Biochemist: What is the target, and where does the binder sit?

Structural biologist: It is an FBD domain-containing protein from Brassica cretica, possibly just one domain of it. The site spans a strand, a helix and neighboring loops. All structures and outcomes here are computed, and none has been tested experimentally.

Biochemist: The target sequence is: MSHLEIFEWRHYNGTDQEREAAKYILGNASCLKKASFYSKSARKRDILKELESVARGSKTCMLVFE

The starting binder, a nanobody, is: QVQLQESGGGLVQAGGSLRLSCAASRSDFSILIANWYRQPPGMQRELVATIAMDGSTKYADSVKGRFTISRDRARNTVYLQMNSLKPEDTGVYYCNALLRHRLRGYAEMYWGQGTQVTVSS

This is the structural model for those sequences.
Amino acid sequence: MSHLEIFEWRHYNGTDQEREAAKYILGNASCLKKASFYSKSARKRDILKELESVARGSKTCMLVFE
Amino acid sequence: QVQLQESGGGLVQAGGSLRLSCAASRSDFSILIANWYRQPPGMQRELVATIAMDGSTKYADSVKGRFTISRDRARNTVYLQMNSLKPEDTGVYYCNALLRHRLRGYAEMYWGQGTQVTVSS
Repeated sequence: MSHLEIFEWRHYNGTDQEREAAKYILGNASCLKKASFYSKSARKRDILKELESVARGSKTCMLVFE
Repeated sequence: QVQLQESGGGLVQAGGSLRLSCAASRSDFSILIANWYRQPPGMQRELVATIAMDGSTKYADSVKGRFTISRDRARNTVYLQMNSLKPEDTGVYYCNALLRHRLRGYAEMYWGQGTQVTVSS
């Protein structure tokens, strides 16, 4: 995890459980340059807003949400 | 292609015990979070137990004190120990887990195909 530079989560639905896991991953991946989350949920706007608020262990990490 | 495989289901008398297992089919994937769901006959699938990234657990009220979810990271396997089984526990049990490729850094939620649990009175 600490050496991870690229992270991708396929079929992210933004459930409480998934958001908790995303917080853990984003907070602990200090070398992360890019994190991509892909979602087909009807709640995409809400999910993006929630995800943008998550603290990142890497301040230069680019969040990509599609 | 990675898959989740449940095992350990079967027929058991009320008051009995079963241990369900859920394993990733490939060793280059790790289980990060996992859930057990069940679908009773003619009903919607319902959450039974959850194990989080930090190992903390949560249970449905109907199974609390009787069921235990656990994760063995070395075996890359999640378990559901079911004690004091009741006919109401009858259903198909599904594993649902976030799998992460150890080296390539991608993750996705997967469902297993389910294992039947039947509790006779």

How do they meet?

Structural biologist: Numbering runs sequentially along each chain, without an antibody scheme. The nanobody's CDR3 loop forms backbone hydrogen bonds with target E8 and R10, while CDR1 and CDR2 rest on the target helix at Q17, A21 and Y24. Each step makes one replacement in the reference, the best nanobody so far.

Biochemist: The first step is R100F in CDR3, where the arginine only grazes target L4. What happens?

Structural biologist: Predicted affinity increases, and this becomes the reference. The phenylalanine packs against target M1, F7 and I25, a nonpolar patch that probably suits an uncharged ring better than a charged side chain.

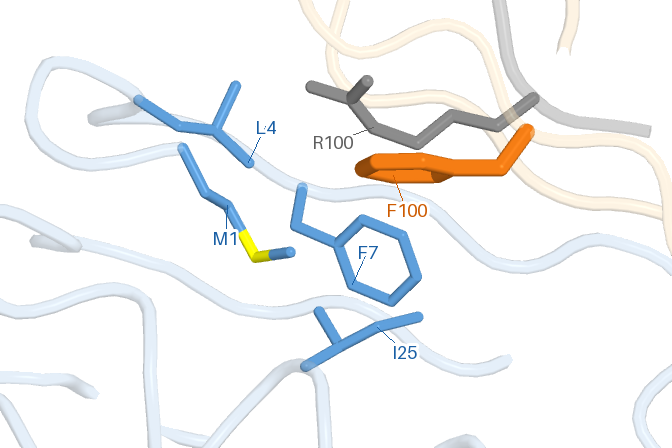
R100F near target M1, L4, F7 and I25, with the old side chain gray, the new one orange and target residues blue. These views use one predicted model apiece and draw its polar contacts as dashes; the text goes by what most predictions agree on, which may be fewer bonds.

Biochemist: Also in CDR3, L98 lies against target W9. What about L98W?

Structural biologist: That brings a large predicted loss. The tryptophan touches target W9, R10 and H11 and hydrogen-bonds to E18, but binder E108 loses its bond to target H11, and binder F100 leaves target M1. The bulky ring may displace its neighbors.

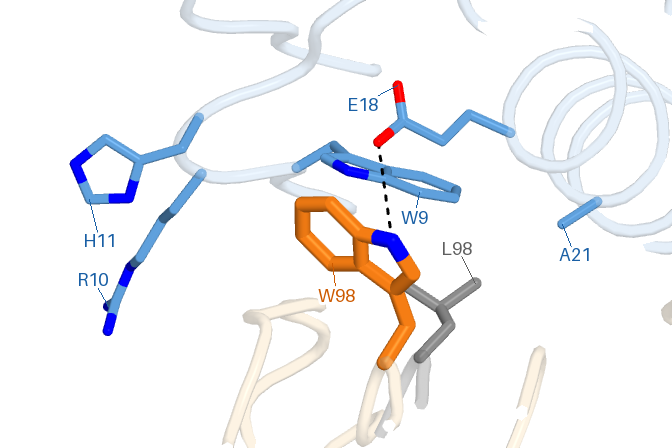
L98W with target W9, R10, H11, E18 and A21.

Biochemist: In CDR2, M53 rests on target A21 and Y24. How does M53F fare?

Structural biologist: It is disfavored by the calculation. The ring keeps target Y24 but gives up A21, though that alone may not explain the result.

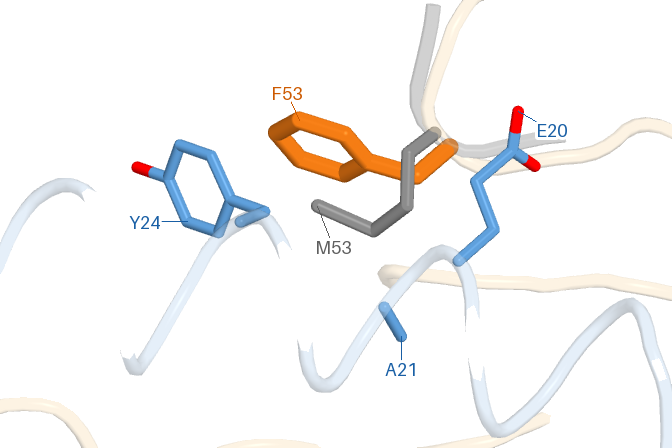
M53F beside target E20, A21 and Y24.

Biochemist: Back at the leucine on target W9, what does L98Y do?

Structural biologist: This design is expected to be a much weaker binder. Like tryptophan, tyrosine keeps target W9 and hydrogen-bonds to E18, while binder F100 slips off target M1. The space seems to fit leucine better than a large ring, even one that adds a hydrogen bond.

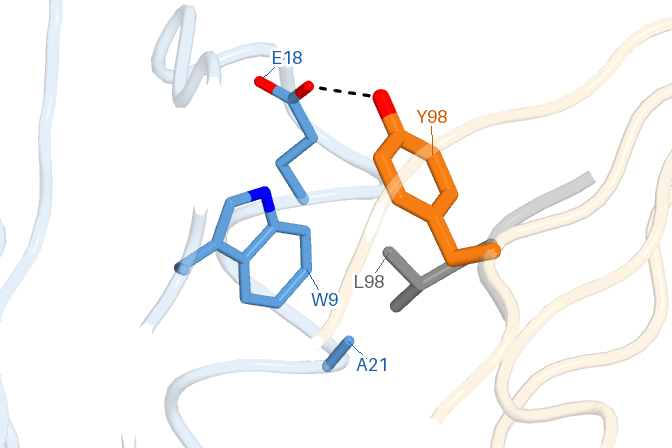
L98Y with target W9, E18 and A21.

Biochemist: A34 in CDR1 just brushes target Q17. And A34Q?

Structural biologist: Predicted affinity is essentially unchanged, so the reference stands. The glutamine finds no lasting contact with the target, which suggests this side chain contributes little.

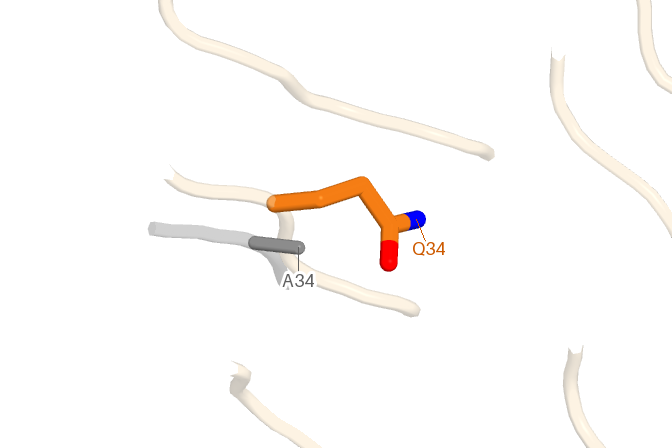
A34Q, with no target residue near enough to draw.

Biochemist: T50 in CDR2 also lies at the fringe of target Q17. What comes of T50K?

Structural biologist: The calculation has no real preference, and threonine stays. Lysine hardly reaches target Q17 either, so its charge apparently finds no partner.

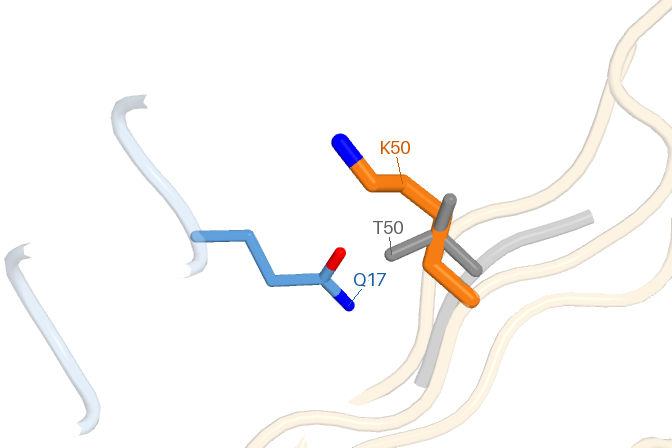
T50K near target Q17.

Biochemist: In the reference, R102 of CDR3 leans on target M1. What does R102L give?

Structural biologist: Neither a predicted gain nor a loss, so arginine is kept. The leucine has no steady hold on the target, implying that the arginine's contact is dispensable.

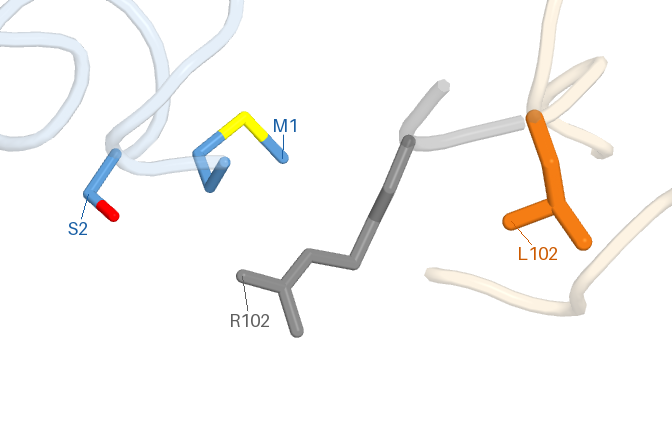
R102L near target M1 and S2.

Biochemist: Returning to the methionine on target A21 and Y24, what about M53Y?

Structural biologist: It is expected to bind about as well as the reference, which stays. Tyrosine packs on target E20 and Y24. Binder L32, I33 and A52 pick up helix contacts, while binder N35 loses its hydrogen bond to target Q17. These shifts may cancel.

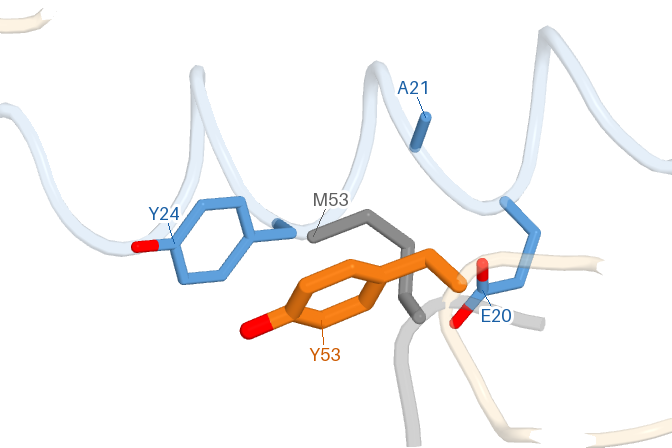
M53Y beside target E20, A21 and Y24.

Biochemist: And M53N, a small polar residue in place of that methionine?

Structural biologist: Predicted affinity holds level, and methionine remains. Asparagine only skims target E20, A21 and Y24, while binder I33, A52 and D54 gain helix contacts and binder N35 and E108 lose hydrogen bonds. Close packing here seems optional, and the contacts leave unclear why only phenylalanine falls behind.

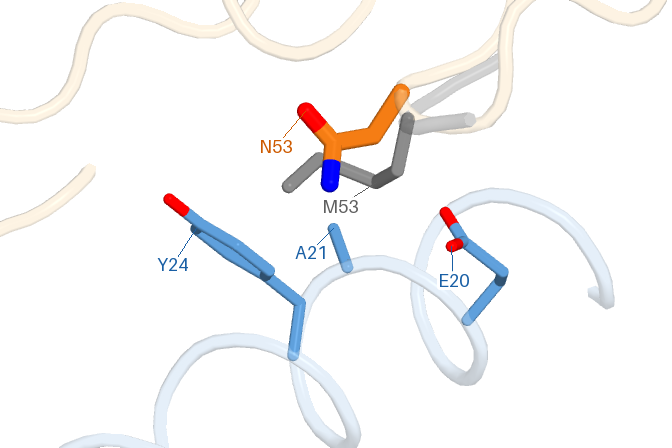
M53N beside target E20, A21 and Y24.

Biochemist: E108 in CDR3 lies against target R10 and hydrogen-bonds to H11. What does E108D do?

Structural biologist: It gives a predicted gain and joins R100F in the reference. Aspartate hydrogen-bonds to target W9 and to both the side chain and backbone of H11, and binder M109 now meets target E18. The backbone bond from binder A107 to target R10 is lost. The shorter side chain probably places the same charge better against this loop.

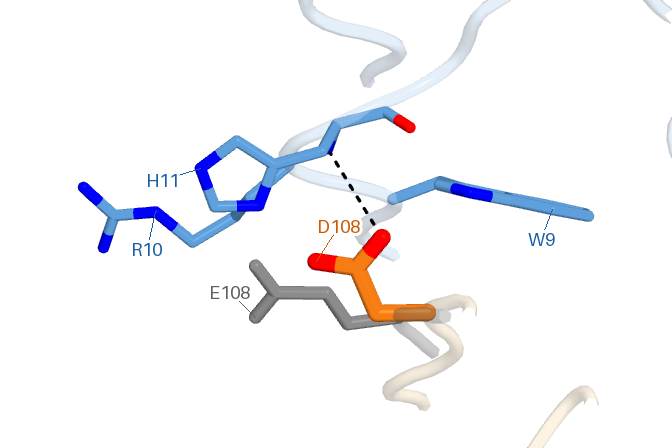
E108D with target W9, R10 and H11.

Biochemist: R104 in CDR3 makes only glancing contact with target L4 and I6. How about R104S?

Structural biologist: Predicted affinity decreases. Serine scarcely touches target I6, and elsewhere binder F100 loses target I25 while binder A107 and D108 lose target W9. The arginine may help indirectly, by supporting the loop's position.

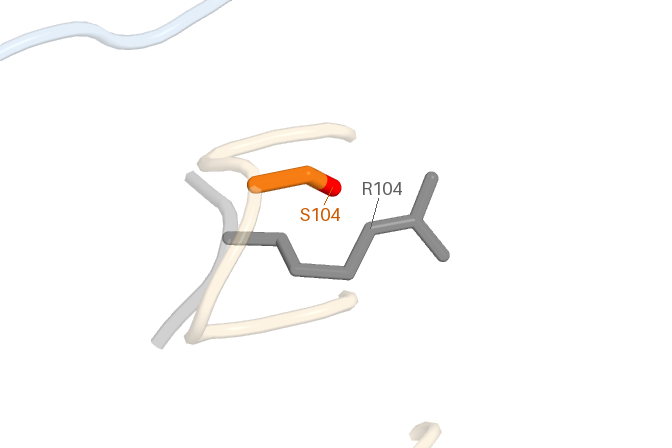
R104S, with no target residue in drawing range.

Biochemist: Its neighbor G105 forms a backbone hydrogen bond with target E8. What follows from G105I?

Structural biologist: The calculation strongly disfavors it. The bond survives and isoleucine packs on target L4 and I6, but binder F100 loses target M1 and I25. A branched side chain probably forces the loop out of a position that glycine allows.

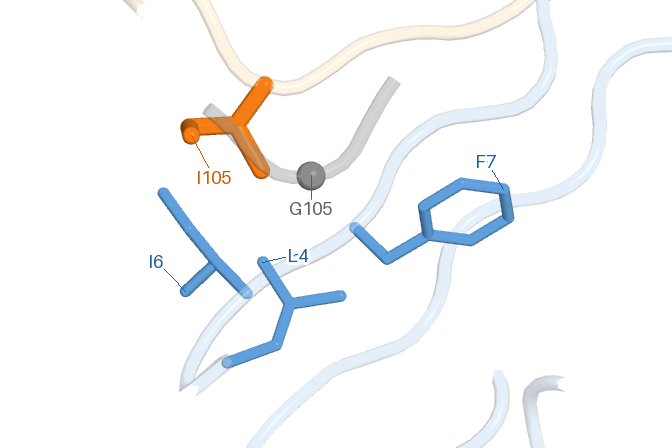
G105I with target L4, I6 and F7.

Biochemist: What about R104K, at the arginine that skirts target L4 and I6?

Structural biologist: There is no appreciable predicted change, and arginine is retained. Lysine grazes the same residues. Set beside serine, this suggests that length or positive charge matters here.

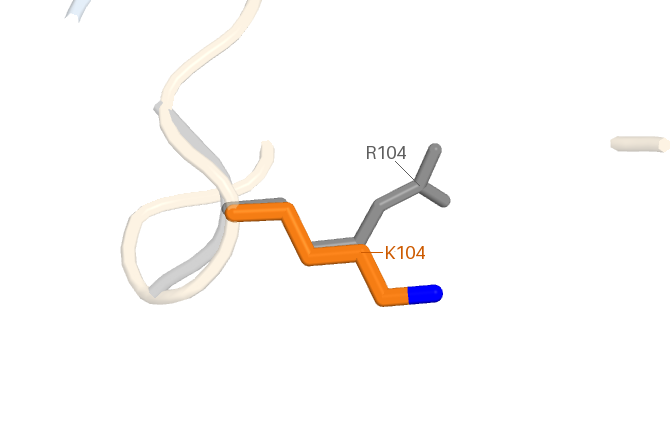
R104K, with no target residue close enough to show.

Biochemist: Binder F100 sits on target M1, F7 and I25. What is the effect of adding a hydroxyl with F100Y?

Structural biologist: A large predicted loss. Tyrosine leaves that patch for target L4, and binder D108 loses its bond to the backbone of target H11. Burying a hydroxyl among nonpolar groups is costly, which may be why the ring moves away.

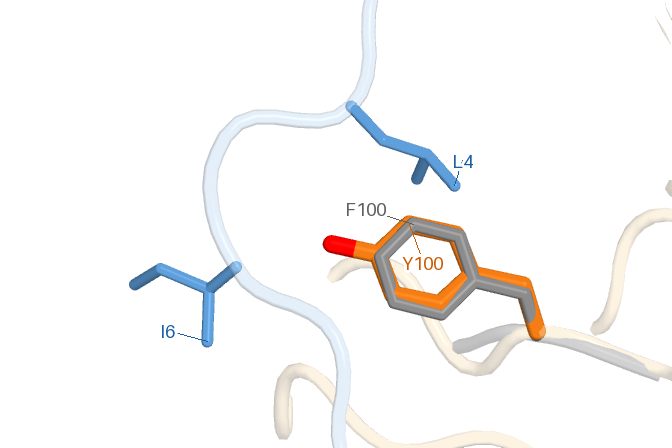
F100Y near target L4 and I6, with the old binder laid onto the new pose.

Biochemist: I33 in CDR1 packs against target Q17. How does I33F do?

Structural biologist: It is expected to be a stronger binder and becomes the reference, keeping R100F and E108D. The ring covers target Q17, E18 and A21, although binder D108 loses its bond to target W9. Alanine's small side chain likely leaves room for a broad, flat group on the helix.

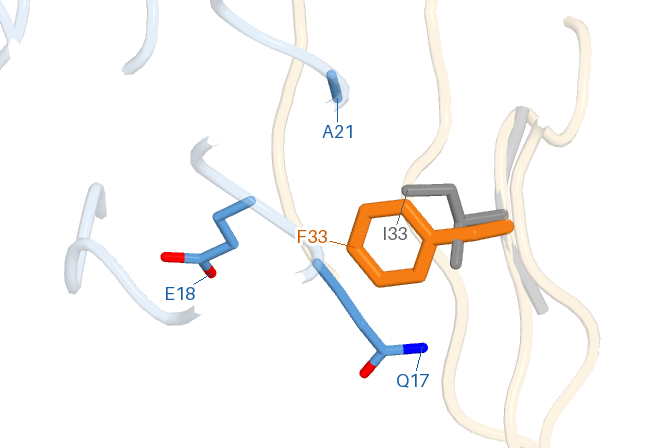
I33F against target Q17, E18 and A21.

Biochemist: With that ring on target Q17, E18 and A21, what does F33Y do?

Structural biologist: Predicted affinity decreases. Tyrosine touches the same residues, so the contacts offer no explanation. Its hydroxyl may give up water without finding a partner.

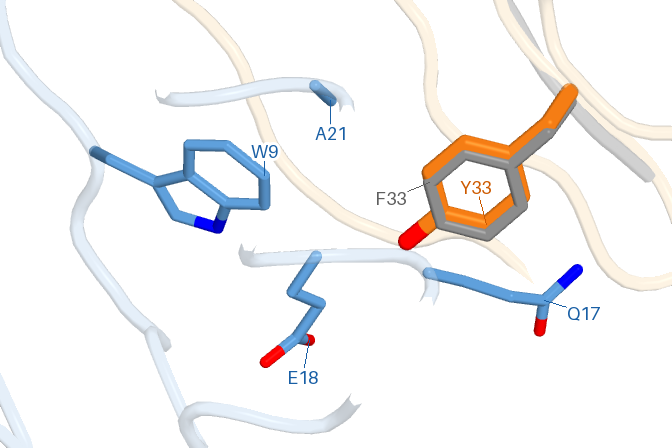
F33Y with target W9, Q17, E18 and A21.

Biochemist: Binder D108 packs against target H11 and hydrogen-bonds to its side chain and backbone. What about D108W?

Structural biologist: This is expected to be a far weaker binder. Tryptophan lies on target R10 and H11 but forms none of those bonds. Packing apparently cannot replace the polar contacts that either acidic residue provides.

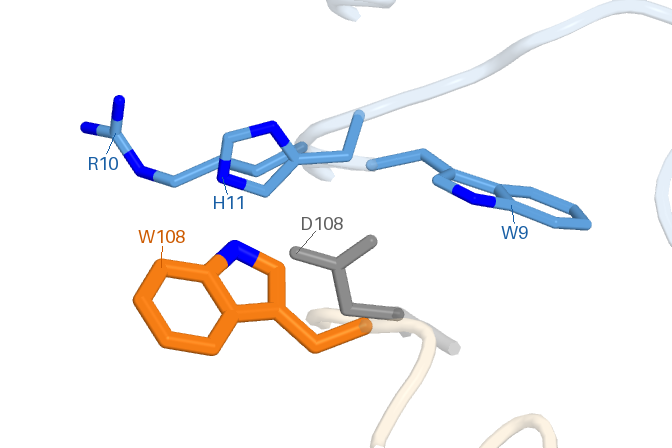
D108W with target W9, R10 and H11.

Biochemist: Which design comes out best overall?

Structural biologist: The one carrying I33F, R100F and E108D. It shows a large predicted gain over the start, and its interface is modelled with confidence.

Its sequence is: QVQLQESGGGLVQAGGSLRLSCAASRSDFSILFANWYRQPPGMQRELVATIAMDGSTKYADSVKGRFTISRDRARNTVYLQMNSLKPEDTGVYYCNALLFHRLRGYADMYWGQGTQVTVSS

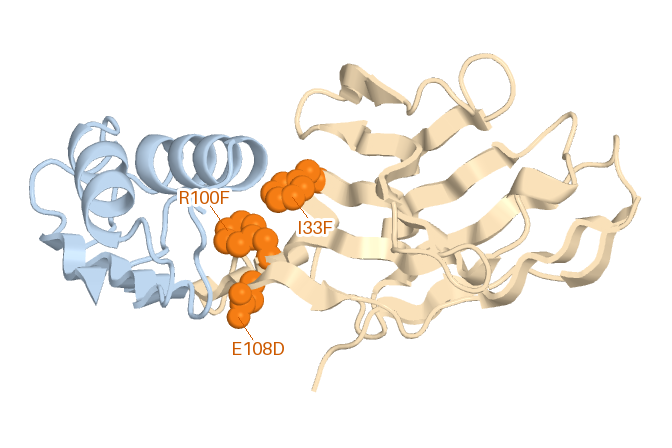
The final complex, with the target pale blue, the binder pale orange and side chains that differ from the start as orange spheres.

Biochemist: So what does this target want from a binder?

Structural biologist: The predictions favor phenylalanine at binder position 100, on target M1, F7 and I25, and at 33, on target Q17, E18 and A21. They favor a short acidic side chain at 108 for target H11, leucine at 98 against target W9, and glycine at 105, which joins binder A107 in backbone bonding to target E8. Arginine or lysine suits binder position 104, while 34, 50 and 102 tolerate the replacements tried.

They disfavor a ring hydroxyl at binder position 33 or 100, large rings at 98 or 108, isoleucine at 105, serine at 104 and phenylalanine at the otherwise tolerant 53. New contacts appear to be a poor trade when they disturb the rest of CDR3.